# Mutating a nanobody against an anti-sigma factor antagonist

The target is an anti-sigma factor antagonist from an Ignavibacteriales bacterium.

Target sequence: MHSDLLFDLEEFMTDVVDGIPTLTINIKYPSFKDINEFKNSLNNILCDYNKIIIDFSNCDFIDSVILGAVVIAHKQLQKQGGGILTITSPGKMRFLFGQTGIDRVIMNYDTKAEALESIRV

Starting nanobody, numbered sequentially along the chain: QVQLQESGGGLVQAGGSLRLSCAASGRTSNIIVMGWFRQAPGTEREFVAAIIVEDDSTYYADSVKGRFTISIDKAKNTVYLQMNSLKPEDTAVYYCAARTELPGGVYINYWGQGTQVTVSS

Predicted structure:
């Protein structure tokens, strides 16, 4: 076993920094076949947290079923005073978020550092 | 949830030694791996060392083998990094990490806030 793999990424990876969880999606094209595992990961986080970062920076495209689940969870968290923040890479994903209008509902950032900074201030 | 508190950082001359500590609190019974990462300005965070809680197996980055030793006090849920023969290139913020396993095969990584180590020439 390579030592650097002991903390290495799963397809759905959760990291907690300063009490803020980030769910990282390590799937290039998450789709309806991934929805159950995505919801499972998200629901485990939501048991203990009302603010979450979802990092889509490794994704080139996201199925509307996945995006729909994110919007539903965000609205639910807003009832608790929380919400979802998202990270996308420049290019295709940033354009997709603009075209769908999701960035008008859910705050979107270029980097994890920017998203974390927005919560701390 | 797990909280990590690092200590023991500071300024040391090249050739010197320093011992870092990381105390884990909270739901520590789910921790399966503890380890150390470091990040110097302008670089990516890199793996330093890890220890598997169950069997005390240790793993090291090539750059620190023979100089650094990781150990654990399971009664205190505290991991240590003994750093000997320090070099200026070891200068970095050192982060403690803990990987937990929850029922259903869910893994969560927790990260400390970091402790600065500065090695002067």
């Amino acid at each position: 076993m390579h030592s650097d793999l002991l903390f290495d990424l799963e397809e759905f990876m959760t990291d907690v920094v300063d009490g803020i969880p980030t769910l990282t999606i390590n799937i290039k094209y998450p789709s309806f076949k991934d929805i159950n595992e995505f919801k499972n990961s998200l629901n485990n986080i939501l048991c203990d947290y009302n603010k979450i970062i979802i990092d889509f920076s490794n994704c080139d495209f996201i199925d509307s079923v996945i995006l729909g689940a994110v919007v539903i969870a965000h609205k639910q968290l807003q009832k608790q005073g929380g919400g979802i923040l998202t990270i996308t890479s420049p290019g295709k994903m940033r354009f997709l978020f603009g075209q769908t209008g999701i960035d008008r509902v859910i705050m979107n950032y270029d980097t994890k550092a920017e998203a974390l900074e927005s919560i701390r201030v | 949830q797990v909280q990590l508190q690092e200590s023991g950082g500071g300024l040391v001359q090249a050739g010197g030694s320093l011992r870092l500590s990381c105390a884990a609190s909270g739901r520590t019974s789910n921790i399966i791996v503890m380890g150390w990462f470091r990040q110097a300005p302008g670089t990516e965070r890199e793996f330093v060392a890890a220890i598997i809680v169950e069997d005390d197996s240790t793993y090291y980055a090539d750059s620190v083998k023979g100089r650094f030793t990781i150990s654990i006090d399971k009664a205190k849920n505290t991991v240590y990094l003994q750093m000997n023969s320090l070099k200026p290139e070891d200068t970095a913020v050192y982060y403690c990490a803990a990987r937990t396993e929850l029922p259903g095969g869910v893994y969560i990584n927790y990260w400390g806030q970091g402790t600065q180590v500065t090695v002067s020439s």

Each mutation's effect is inferred from how a prediction model rates the interface, so structures and outcomes alike are computed, not measured.

## Round 1: A98M

A98M, in the nanobody's CDR3 loop, scores about level with the starting design, our first reference. Alanine only grazes target F7, and the longer methionine does no more, while nanobody Q1 loses its packing against target D48. The extra hydrophobic bulk seems to find nothing to grip, and the mutation is dropped.

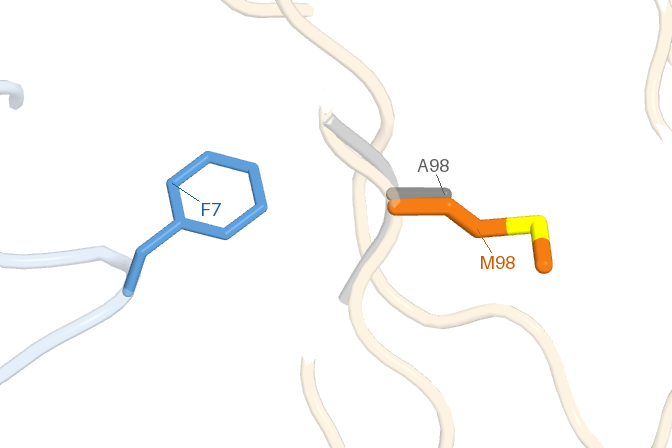
A98M beside target F7, with the old side chain in gray, the new one in orange and the target in blue. These views use one predicted model apiece and draw its polar contacts as dashes; the text counts only contacts that most of the models share.

## Round 2: R99Y/N109K

The CDR3 pair R99Y/N109K is predicted to impair binding severely. In the reference, R99 lies against target F7 and forms a salt bridge with E10. Nanobody N109 hydrogen-bonds to target D15 and pairs its backbone with T14 and V16 on the same strand.

The mutant cannot be placed reliably, so its contacts are unknown. Tyrosine lacks arginine's charge, and lysine may be too long to replace asparagine, but either could be responsible.

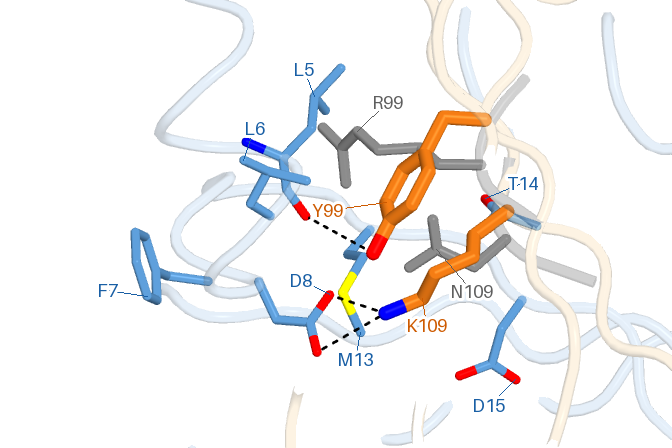
R99Y/N109K with target residues including F7, T14 and D15.

## Round 3: I108L/Y110L

Two leucines in CDR3, I108L/Y110L, score far below the reference. The original I108 and Y110 rest against target T14 and V16, respectively, and the mutant has no dependable pose. Isoleucine and tyrosine both favor extended strands more than leucine does, so staying hydrophobic may not be enough to preserve the backbone pairing here.

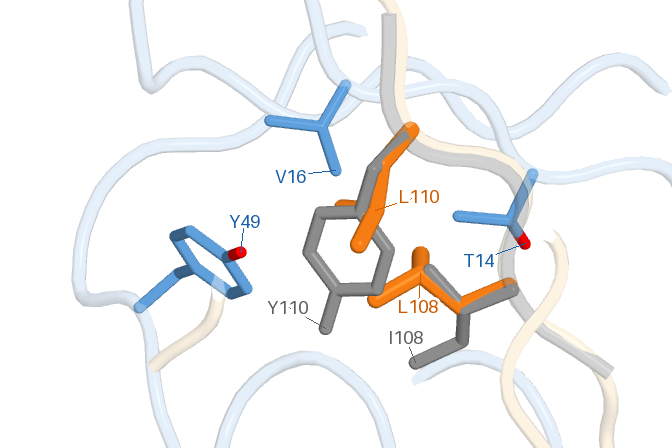
I108L/Y110L with target T14, V16 and Y49.

## Round 4: V33D/Y107L

With V33D in CDR1 and Y107L in CDR3, the nanobody is predicted to bind much more weakly. Its V33 normally nestles against target L6 and F7, whereas Y107 only brushes target E10 and T14. The new arrangement is uncertain. Burying a charged aspartate beside two greasy side chains is a plausible cost, though Y107L may contribute.

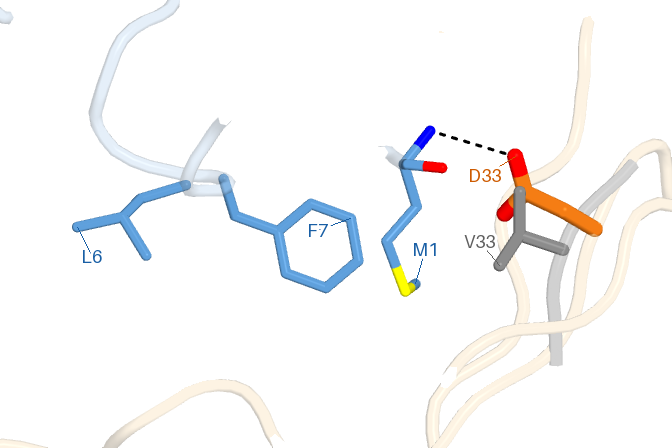
V33D with target M1, L6 and F7.

## Round 5: Y59T/R99T

Y59T/R99T, spanning CDR2 and CDR3, scores below the reference. Nanobody Y59 leans on target S3 and L6, but its replacement just skims target M1. At position 99, threonine gives up both the packing on target F7 and the salt bridge to E10, leaving a faint touch on L6. Both threonines appear too short to do their predecessors' jobs.

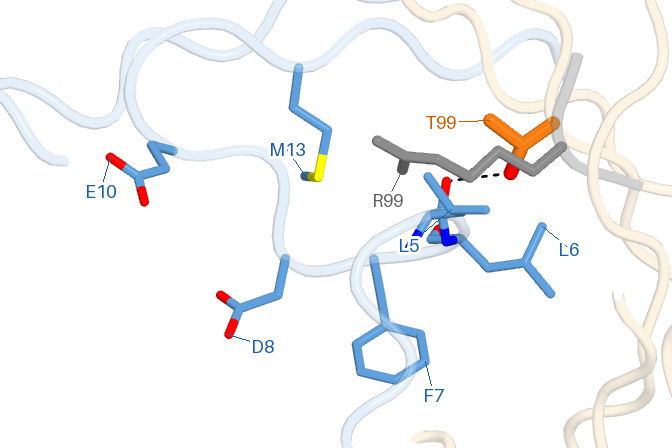
R99T with target residues including L6, F7 and E10.

## Round 6: R99Y/V106R

Predicted binding is sharply impaired by R99Y/V106R in CDR3. The pair removes the arginine that bridges to target E10 and puts a long, charged side chain where valine meets N44 on a target helix. No trustworthy pose emerges. The loop's net charge is unchanged, which suggests that the position and shape of its side chains matter more.

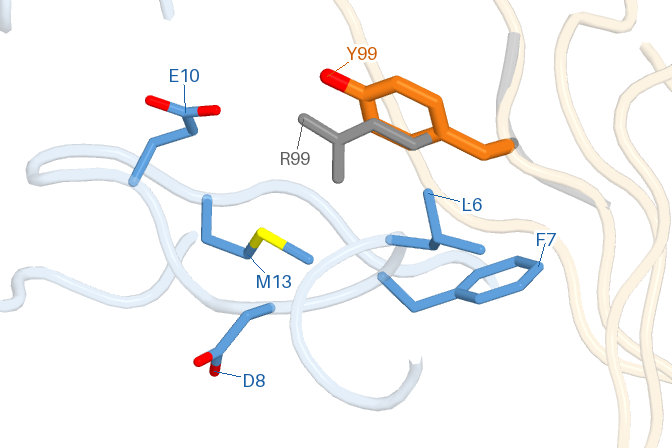
R99Y laid onto the reference pose, with target L6, F7, D8, E10 and M13.

## Round 7: A98S/I108E

Another CDR3 pair, A98S/I108E, scores far below the reference. Nanobody A98 has only a glancing contact with target F7, while I108 sits against target T14. The mutant's position is unresolved. Trading a branched hydrophobic residue for glutamate along an already acidic strand looks unfavorable, but the serine's effect cannot be separated out.

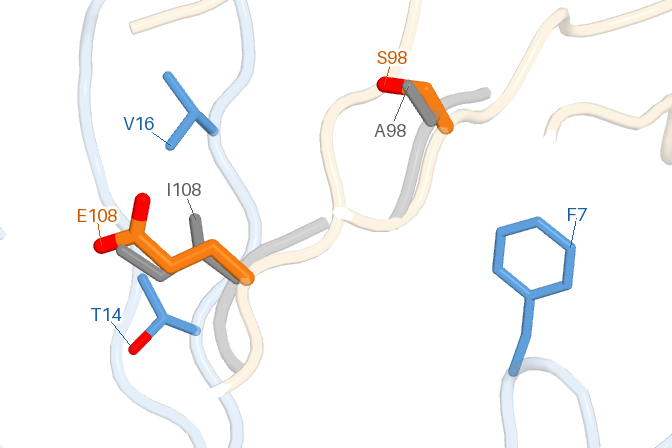
A98S/I108E with target F7, T14 and V16.

## Round 8: V33E

On its own, V33E in CDR1 is predicted to weaken binding greatly. Valine offers target L6 and F7 a compact, nonpolar surface, whereas glutamate is longer and costly to pull out of water. Its contacts cannot be assigned, but this time one mutation accounts for the loss. Together with round 4, it suggests that position 33 tolerates acids poorly.

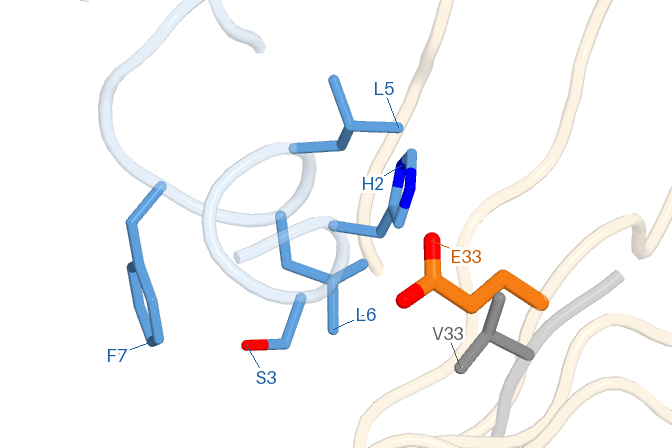
V33E with target H2, S3, L5, L6 and F7.

## Round 9: V106T/Y110K

The CDR3 mutant V106T/Y110K is predicted to bind far more weakly. In the reference, V106 meets target N44 and Y110 covers target V16; the mutant settles into no convincing pose. Threonine roughly preserves valine's shape, so replacing an aromatic ring with a charge beside target V16 is the likelier, though unproven, problem.

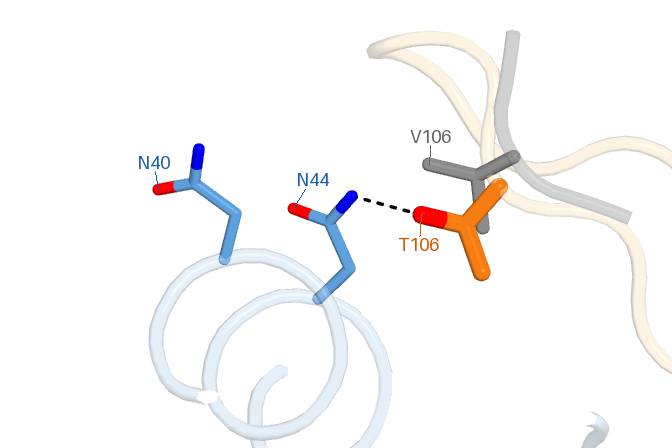
V106T with target N40 and N44.

## Round 10: R99Y/V106Q

R99Y/V106Q, again in CDR3, scores far below the reference. Glutamine could in principle hydrogen-bond near target N44, where valine sits, but the modelled complex is too uncertain to tell. All three pairs containing R99Y have fared badly. That points to the lost salt bridge with target E10, although none tests R99Y alone.

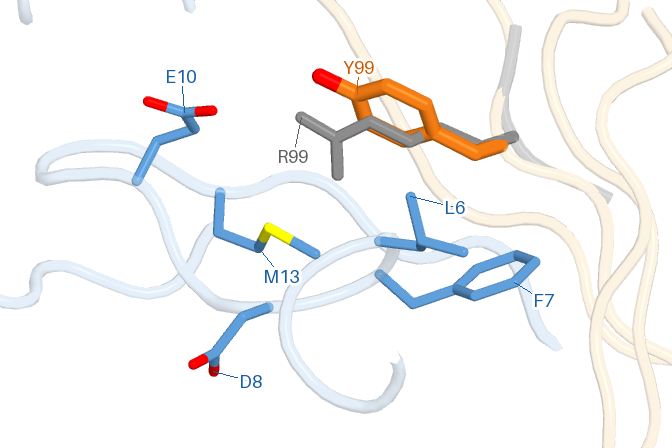
R99Y superimposed on the reference pose, near target L6, F7 and E10.

## Round 11: S57A/N109T

Combining S57A in CDR2 with N109T in CDR3 is predicted to impair binding heavily. Nanobody S57 has no lasting contact with the target, while N109 bonds to target T14, D15 and V16. Without a reliable mutant pose, suspicion falls tentatively on N109T: threonine retains the backbone groups but lacks the amide that may suit target D15.

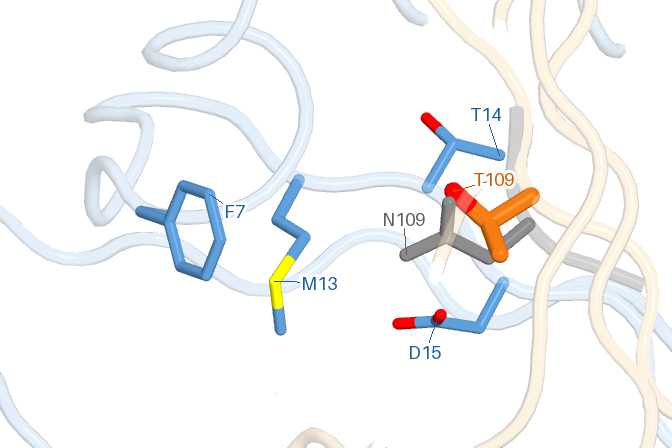
N109T with target F7, M13, T14 and D15.

## Round 12: R27H

R27H in CDR1 leaves predicted binding essentially unchanged. Arginine's salt bridge to target D48 disappears, histidine finds no consistent partner, and nanobody Q1 stops packing against that same aspartate. The bridge apparently adds little, perhaps because water competes for both charges. The starting design remains the reference.

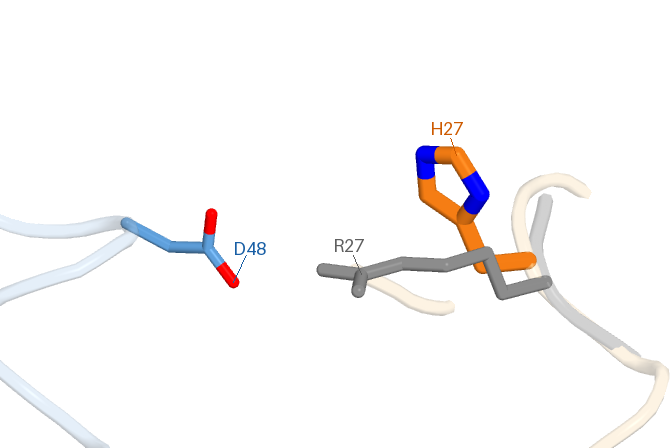
R27H with target D48.

## Round 13: V33T/A98L

V33T/A98L, in CDR1 and CDR3, is predicted to improve binding and becomes the new reference. T33 keeps valine's contact with target F7 but not with L6, and nanobody L98 hardly reaches target F7, much like alanine. Elsewhere, nanobody R99 gains a hydrogen bond to the backbone of target D8, and Y59 loses its packing with target S3.

Unlike the acids, threonine adds polarity while staying uncharged and valine-sized, which may explain why it fits. This round alone cannot credit either mutation.

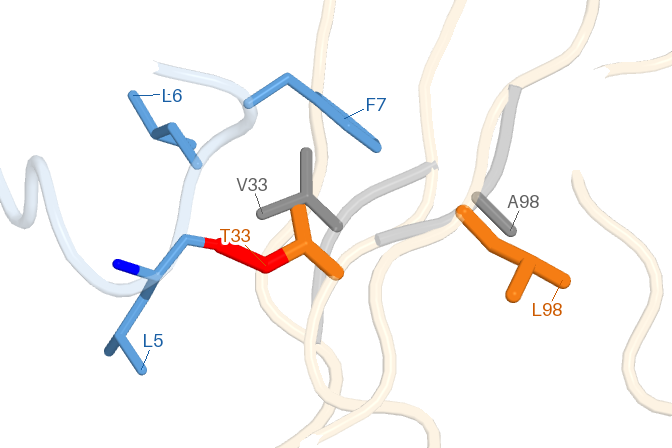
V33T/A98L with target L5, L6 and F7.

## Round 14: Y59H/V106Y

Adding Y59H in CDR2 and V106Y in CDR3 gives a design predicted to bind more tightly, and both carry forward into the reference. Where valine reaches only target N44, tyrosine spreads across E37, N40 and N44 and hydrogen-bonds to N40. Histidine at 59 keeps a ring against target L6 while exchanging M1 for H2.

Nanobody N109 also picks up target F7, and R99 loses its bond to target D8. Broader coverage of the helix is an appealing explanation, but Y59H may share the credit.

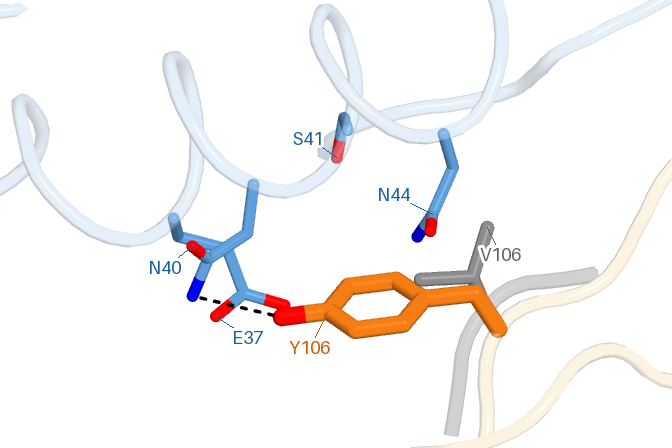
V106Y with target E37, N40, S41 and N44.

## Round 15: L98A

L98A restores the original CDR3 alanine, scores above the reference and is kept. Both residues only graze target F7. Nanobody I32 gains contact with target L5, while Q1 and Q113 lose hydrogen bonds to target D48 and D18, and N109 loses its packing against target D15.

These contacts do not readily explain the gain. Since leucine is a liability in this background, V33T was probably the useful half of round 13.

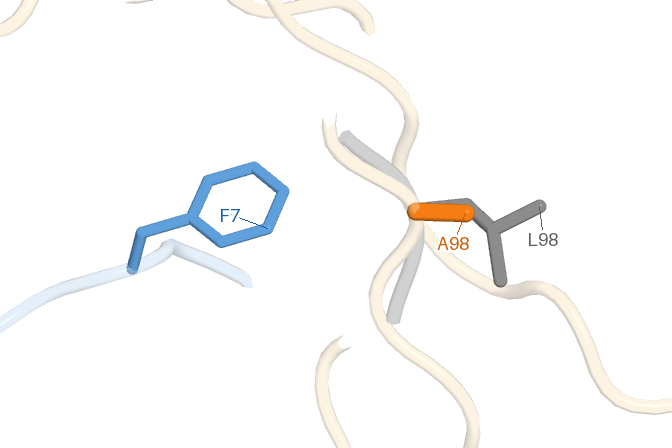
L98A with target F7.

## The final design: V33T/Y59H/V106Y

The best design comes from round 15. It carries three mutations and is predicted to bind far more tightly than the starting nanobody.

Final sequence: QVQLQESGGGLVQAGGSLRLSCAASGRTSNIITMGWFRQAPGTEREFVAAIIVEDDSTHYADSVKGRFTISIDKAKNTVYLQMNSLKPEDTAVYYCAARTELPGGYYINYWGQGTQVTVSS

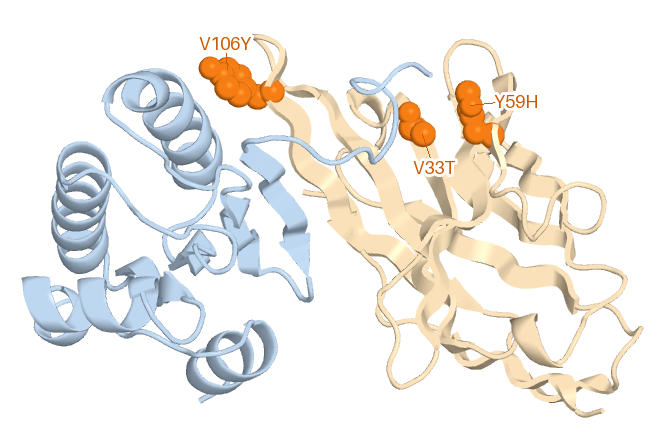
The final complex, with the target in pale blue, the nanobody in pale orange and the V33T/Y59H/V106Y side chains as orange spheres.

## What this target wants from a binder

The predictions favor a binder that pairs with the target's T14–V17 strand. Nanobody N109 and framework W111 supply backbone hydrogen bonds and also bond to target D15, while I108 and Y110 provide branched and aromatic packing. Every pair that alters positions 108–110 scores far lower, so this stretch is best preserved.

Around target L5, L6 and F7, the favored nanobody surface is mostly nonpolar, built from I32, F37, I52 and A97, with a ring at 59. Position 33 suits a small, uncharged residue: the final threonine touches target F7 and hydrogen-bonds to the backbone of L5. Arginine is favored at 99, where it lies along target L6 and F7, bonds to the backbone of D4 and L6, and bridges to E10.

Against N40 and N44 on the target helix, the best-scoring designs place tyrosine at nanobody position 106, offering both a broad ring and a hydrogen bond. The salt bridge from nanobody R27 appears optional. The predictions argue against acids at 33 and added bulk at 98 and, on the evidence of paired mutations only, against replacing R99 or putting charges at 108–110.